Biochemist: This site, on a bacterial DNA polymerase beta domain protein region, mixes greasy phenylalanines with arginines and aspartates. How does an antibody Fv cover the rings while accommodating the charges?

The target: MNLPELTPAQKRLVEELCRRHFVRRLALFGSFARGEGREGSDVDLLVSFLEDREPGLLGLMALQEDLGEAFGRTVDLHTPEDLSRFFRDRVVREAVDLLGLVLR

The starting Fv: VH: QVQLQQSGTELKKPGASVKISCKATGYTLTGDYVEWIKQRPGHGLEWIGEIYPDDGSTNYNENFKGKATFTANTSSNTVYMQLSSLTSEDSAVYYCARSDDDDPNFYWGQGTLVTVSA VL: DIVMTQSQKFMSTSVGDRVSVTCKASQNIFNELAWYQEKPGQSPKTLIYSASNRASGVPDRFTGSASGTDFTLTITNVQSEDLAEYFCQQLAYYPSTFGGGTKLEIK

Computed backbone of the complex, before any changes:
């Protein structure tokens, strides 16, 4: 299954979280990006930040928790640097942009 | 035939350092990453990190930052790992390994035993 | 860090049998998983990469499979030379991590 459509309220929450945390790009990868998700599947998100605005570990964990509340699902949030070199290029090619990153 | 030849067994006292070499024969190291792996009896395998010899860039497991340092000498087709401030916890077999980019099959060196004892 | 769990530390089997070694990832690793064989007195050897692809020179009696975060190395027609310790490793995220190993004994 594809990721369920976010309500307008959920979209506004995600956009505000991205603005507040200086997110340059938020993209979906993994099972939901391929249309293979299930009711209990986690949401795998790739995040990047504006230059020199990357959060520390605690800030990243806080964003992950807040996005989980917005999606109503467990969110696994990763940066491109978290991805191993064996995996990174595939994820970048497969990622599906969420909520129009250009709005930043 | 691809081979990684590691330096020999090291006997060290606590507080010393050691430098392990890993020399490639049968191919050049340029274009491939070299991985470093620790194996202690009863503790399994731990990834220490990797080095890209071409530009010297490294990626370390957080648990080994400050303990391990990787360097490369591309003219001698050799990479090195230095372990500092040795303790008994550093007694292990250390492997270098490289991946083949076209066939992701790791080629492991023969291992280097490091023993740290007073 | 991603925890790779091999819950079976030891397994015993006989020549000609089928045996399965299991490995569970603490989160989705997207089939970026390798299996290694370490025979006594020898360095590790790659058997499987990308969860199901056999490395060059590995007999077809070794197969890898995956279901979600559960990974399996299956050895059919077990041979005496399969006496070894078997490890999984995830290669999706830094730091790369290994399972604790499964020692296979052949009777």
């Amino acid at each position: 299954m594809n990721l369920p459509e976010l309500t307008p309220a959920q979209k506004r929450l995600v956009e505000e979280l991205c603005r507040r945390h200086f997110v340059r790009r938020l993209a979906l990868f993994g099972s939901f990006a391929r249309g293979e998700g299930r009711e209990g599947s986690d949401v795998d998100l790739l995040v990047s930040f504006l230059e020199d605005r990357e959060p520390g570990l605690l800030g990243l964990m806080a964003l992950q928790e807040d996005l989980g509340e917005a999606f109503g699902r467990t969110v696994d949030l990763h940066t491109p640097e978290d991805l191993s070199r064996f995996f990174r290029d595939r994820v970048v090619r497969e990622a599906v942009d969420l909520l129009g990153l250009v709005l930043r | 035939q691809v081979q990684l030849q590691q330096s020999g067994t090291e006997l060290k006292k606590p507080g010393a350092s050691v430098k392990i070499s890993c020399k490639a024969t049968g191919y050049t190291l340029t274009g491939d990453y070299v991985e470093w792996i620790k194996q202690r009896p009863g503790h399994g395998l731990e990834w220490i990190g990797e080095i890209y010899p071409d530009d010297g860039s490294t990626n370390y497991n957080e648990n080994f930052k400050g303990k391990a340092t990787f360097t490369a000498n591309t003219s001698s087709n050799t990479v090195y790992m230095q372990l500092s401030s040795l303790t008994s916890e550093d007694s292990a077999v250390y492997y270098c390994a490289r991946s083949d980019d076209d066939d992701p099959n790791f080629y492991w060196g023969q291992g280097t035993l490091v023993t740290v004892s007073a | 860090d991603i925890v790779m769990t091999q819950s079976q530390k030891f397994m015993s089997t006989s020549v000609g049998d089928r045996v399965s070694v299991t490995c569970k990832a603490s989160q989705n690793i997207f089939n970026e998983l390798a299996w290694y064989q370490e025979k006594p007195g020898q360095s590790p050897k790659t058997l499987i990469y990308s969860a199901s692809n056999r490395a060059s020179g590995v007999p077809d009696r070794f197969t890898g499979s995956a279901s979600g975060t559960d990974f399996t190395l299956t050895i059919t027609n077990v041979q005496s030379e399969d006496l070894a310790e078997y490890f999984c490793q995830q290669l999706a995220y830094y730091p790369s991590t290994f399972g604790g190993g499964t020692k296979l004994e052949i009777k």

Structural biologist: All structures and binding effects here are computed, so experiments would have to confirm them. Numbering runs sequentially along each chain.

Biochemist: What does VL L91E do? The leucine touches target F86, and its backbone hydrogen-bonds to target S84.

Structural biologist: It ranks far worse, with no reliable binding pose. A carboxylate probably pays heavily for losing water beside that ring. The starting design remains the parent, the one we build on.

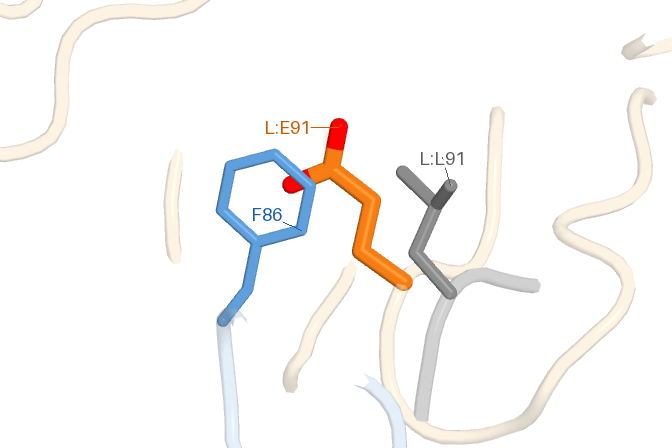
VL L91E beside target F86, with the old side chain gray, the new one orange and the target blue. The close-ups each come from a single predicted structure, whose polar contacts are dashed; some don't hold up in repeat predictions, and the text doesn't count them.

Biochemist: And VL Y93D, where the tyrosine lies against target H78, L83 and F87?

Structural biologist: The calculation strongly disfavors it and cannot place the Fv with confidence. Aspartate is likely too short and polar to cover that patch.

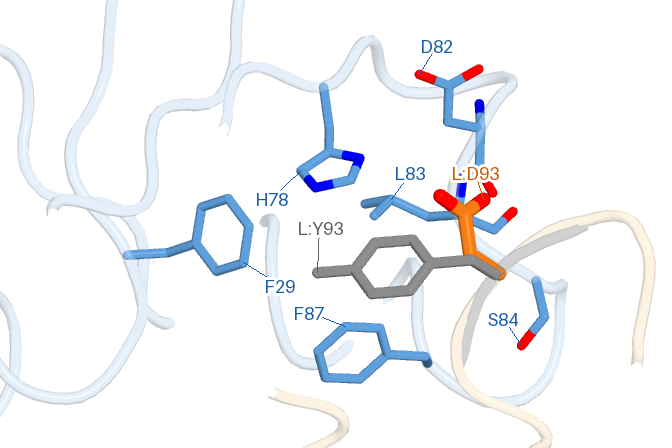
VL Y93D, laid onto the parent's pose, near target H78, L83 and F87.

Biochemist: VL F30 contacts target F29, G30, D44 and F87, with a backbone hydrogen bond to R90. What about F30H?

Structural biologist: Predicted binding is improved, and this variant becomes the parent. Histidine keeps those contacts except target G30. A polar ring may be a better neighbor for target D44 while still suiting the phenylalanines.

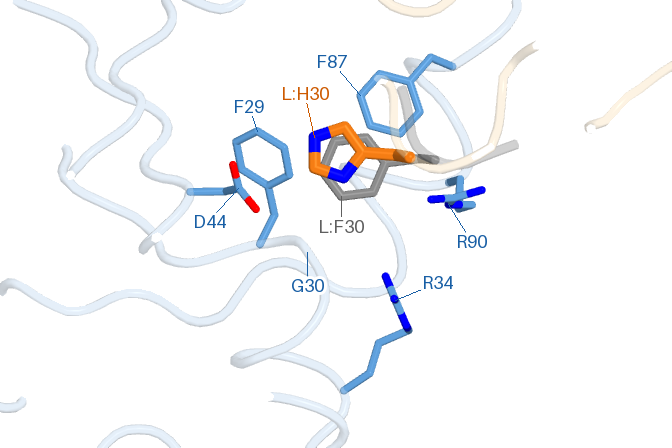
VL F30H among target F29, G30, D44, F87 and R90.

Biochemist: Suppose VH P104W comes with VL A92R. The proline touches target F86; the alanine touches target F87 and hydrogen-bonds through its backbone to S84.

Structural biologist: The pair ranks far worse, and no dependable pose emerges. Either bulky replacement could crowd the target loop, but their effects cannot be separated.

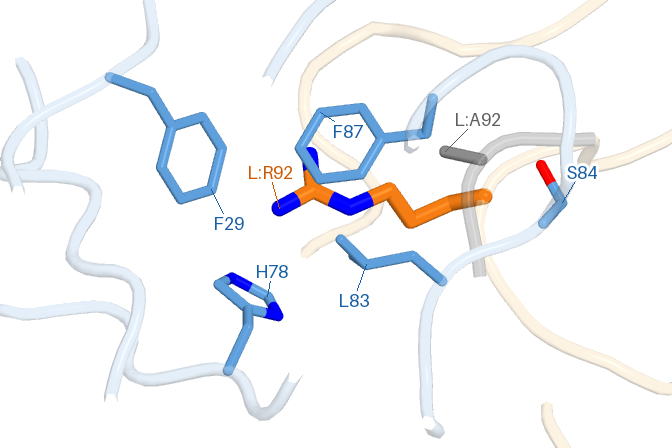
VL A92R near target L83, S84 and F87.

Biochemist: In this parent, VL Y93 hydrogen-bonds to target H78 and also contacts D82, L83 and F87. How does Y93Q fare?

Structural biologist: Predicted binding is sharply reduced, leaving the pose uncertain. Glutamine can form hydrogen bonds, so the missing ring is the likelier problem.

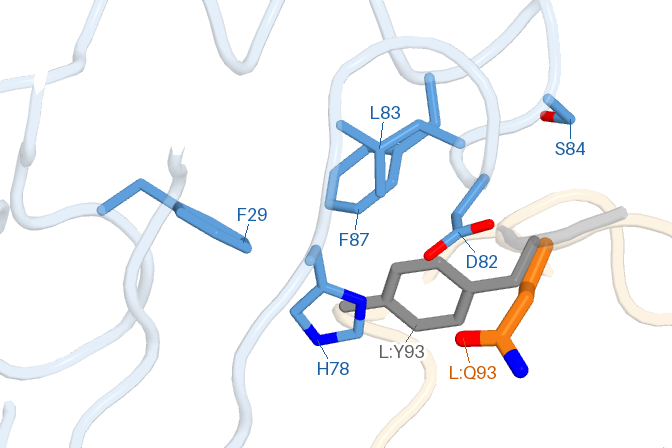
VL Y93Q beside target H78, D82, L83 and F87.

Biochemist: What of VL A92D, at the alanine that meets target S84 and F87?

Structural biologist: It is heavily disfavored, with no trustworthy contacts to inspect. Added size and charge may disrupt the close backbone pairing with target S84.

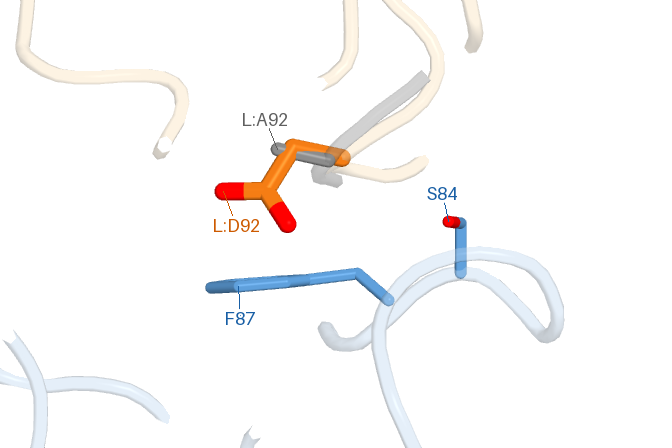
VL A92D, superimposed on the parent's pose, with target S84 and F87.

Biochemist: VL Y94 touches target L83 and S84 and hydrogen-bonds to the backbones of target D82 and R85. What happens with Y94I?

Structural biologist: Predicted binding is essentially unchanged, so the parent stays. Isoleucine retains the packing and the backbone pairing with target D82. The bond to target R85 goes, as does one from VL A92 to target S84. The phenol appears dispensable here.

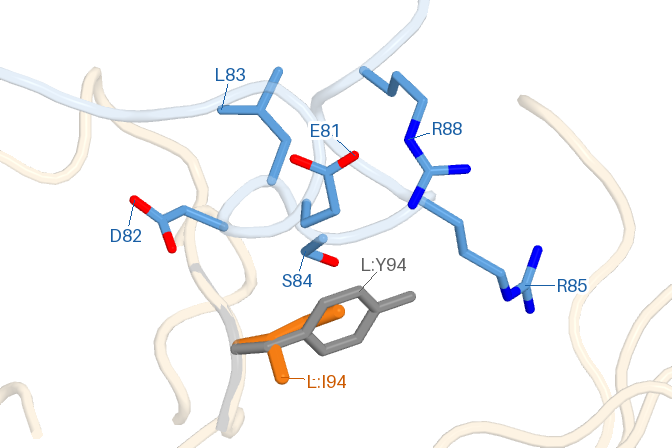
VL Y94I alongside target D82, L83, S84 and R85.

Biochemist: And VH S99T? The serine hydrogen-bonds to target R85 and touches F86.

Structural biologist: It ranks about the same and is not kept. Threonine makes no persistent target contact, suggesting that the serine's interactions contribute little.

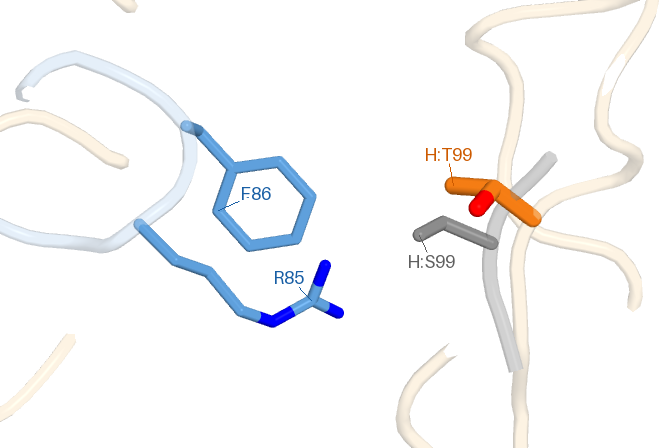
VH S99T near target R85 and F86.

Biochemist: Consider VH E50N with VL Y93W. The glutamate forms a salt bridge with target R85, while the tyrosine covers target H78, D82, L83 and F87.

Structural biologist: The modelled interface deteriorates. Tryptophan keeps that packing and reaches target F29, but lacks the hydrogen bond to H78. The salt bridge disappears, VH S99 loses contact with target F86, and VH D102 approaches the like-charged target D89. Poorer electrostatics could be responsible, though neither swap is isolated.

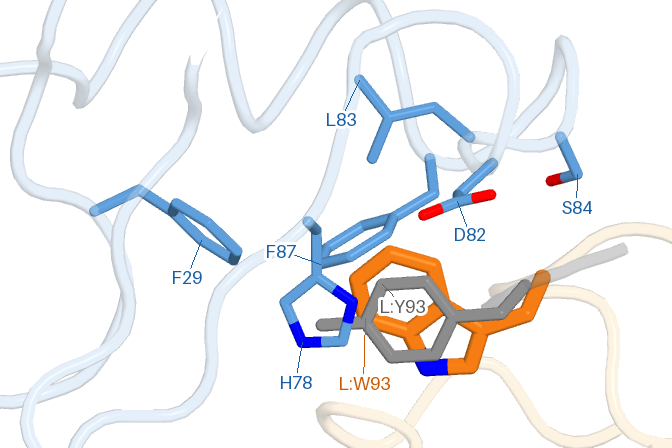
VL Y93W against target F29, H78, L83 and F87.

Biochemist: How about VL A92N, again at the contact with target S84 and F87?

Structural biologist: It is predicted to diminish binding greatly, and the pose is unresolved. Since neutral asparagine suffers as aspartate does, limited room or buried polarity seems a better explanation than charge alone.

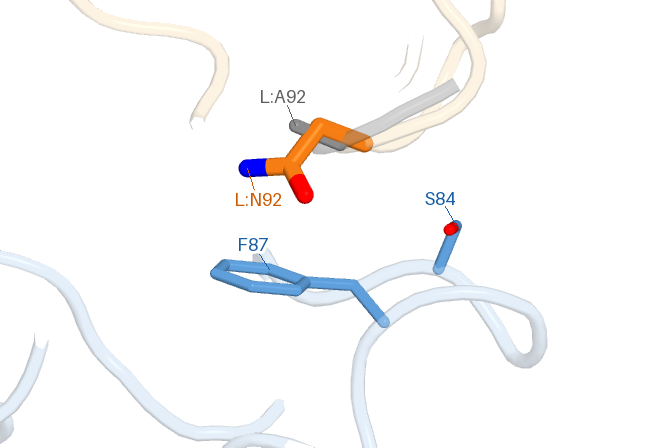
VL A92N beside target S84 and F87.

Biochemist: And VL A92Y with VL Y93N? The old residues share target F87, with alanine also meeting target S84 and tyrosine H78, D82 and L83.

Structural biologist: That variant ranks far worse and has no convincing pose. It may put bulk where space is tight and remove a ring where one fits, but either swap could suffice.

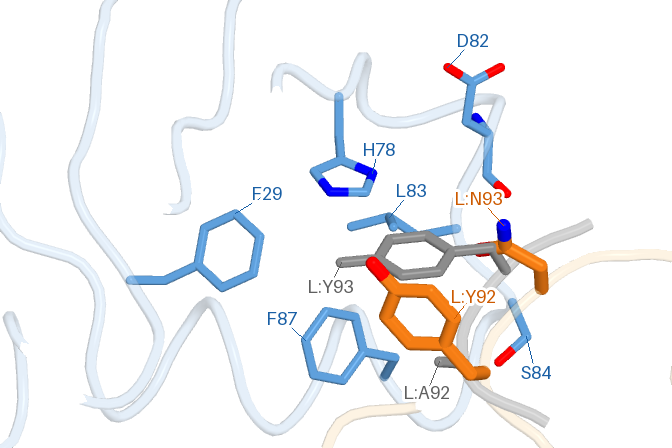
VL A92Y and Y93N near target H78, L83, S84 and F87.

Biochemist: VL N28 only grazes target D44 and D76. What does N28H change?

Structural biologist: The ranking hardly moves, so asparagine stays. Histidine just brushes target D42 and D76, probably too lightly to matter.

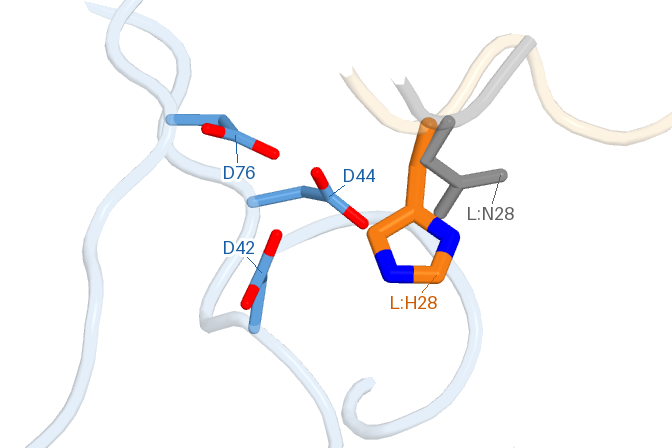
VL N28H near target D42, D44 and D76.

Biochemist: VL E32 rests against target F87 and forms a salt bridge with R90. What about E32M?

Structural biologist: It is predicted to boost binding and joins VL H30 in the parent. Methionine gives up the bridge but touches both target F86 and F87. Nearby, VL Q27 gains contact with target D76 and a hydrogen bond to H78, and VL N28 hydrogen-bonds to target D44. A flexible nonpolar chain plausibly suits those rings better than a partly buried charge.

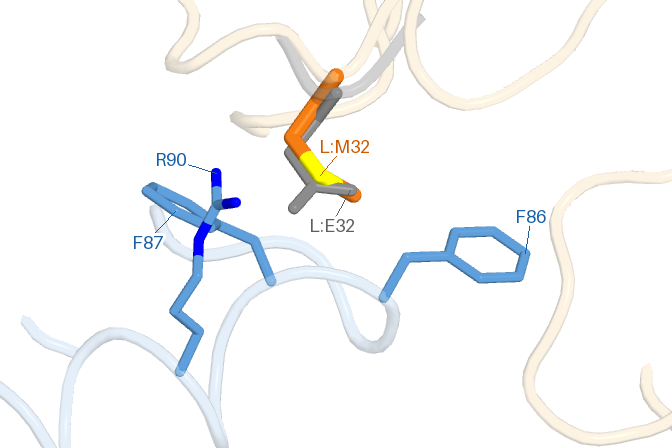
VL E32M with target F86, F87 and R90.

Biochemist: VL Y93 now contacts target F29, H78, D82, L83 and F87. How does Y93P do?

Structural biologist: Predicted binding falls steeply, with no credible pose. Proline removes the aromatic surface and may distort the backbone that pairs with the target on either side.

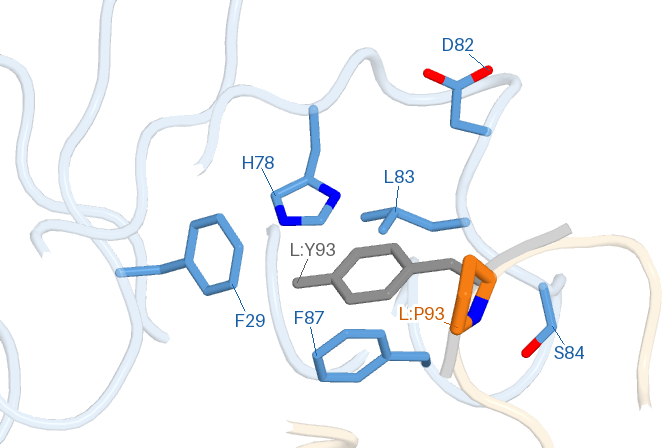
VL Y93P among target F29, H78, D82, L83 and F87.

Biochemist: What about VH E35D with VL Y93F? The glutamate forms a salt bridge with target R85, and the tyrosine covers that same patch.

Structural biologist: The calculation favors the pair, and both are carried forward. Aspartate keeps the bridge and phenylalanine the packing, although VL Q27 loses contact with target D76. The hydroxyl seems unnecessary, but these contacts don't explain the gain, and neither swap can take sole credit.

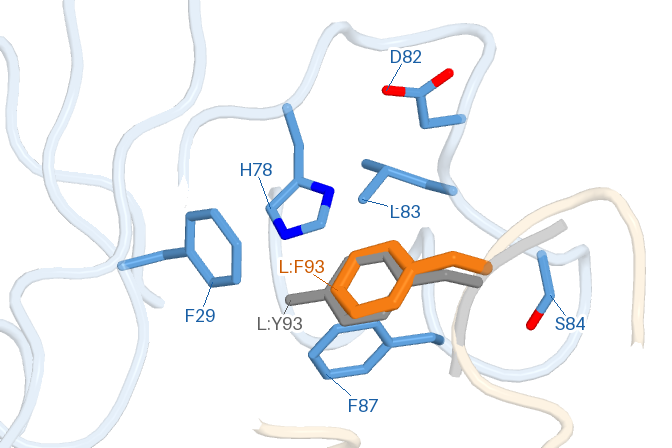
VL Y93F against target F29, H78, D82, L83 and F87.

Biochemist: Which design ranks best overall?

Structural biologist: The one with VH E35D and VL F30H, E32M and Y93F. It ranks far better than the start, with a confidently modelled interface.

Its sequence: VH: QVQLQQSGTELKKPGASVKISCKATGYTLTGDYVDWIKQRPGHGLEWIGEIYPDDGSTNYNENFKGKATFTANTSSNTVYMQLSSLTSEDSAVYYCARSDDDDPNFYWGQGTLVTVSA VL: DIVMTQSQKFMSTSVGDRVSVTCKASQNIHNMLAWYQEKPGQSPKTLIYSASNRASGVPDRFTGSASGTDFTLTITNVQSEDLAEYFCQQLAFYPSTFGGGTKLEIK

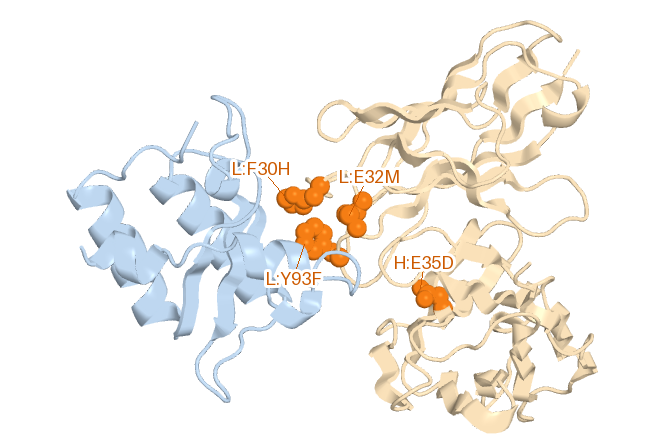
The final complex, with the target pale blue, the binder pale orange and the changed side chains as orange spheres.

Biochemist: So what does this target want from a binder?

Structural biologist: The predictions favor a VL loop whose backbone, at 91, 92 and 94, hydrogen-bonds to target D82 and S84. They prefer nonpolar leucine at VL 91, small alanine at VL 92 and an aromatic ring at VL 93, while VL 94 accepts tyrosine or isoleucine. Histidine at VL 30 suits the mixed acidic and aromatic surface, and methionine at VL 32 joins VH P104 and F106 around target F86. Target R85 is met by VH Y33 and acids at VH 35 and 50, which seem worth keeping. The predictions argue against an acid at VL 91, larger polar residues at VL 92, and nonaromatic polar residues or proline at VL 93.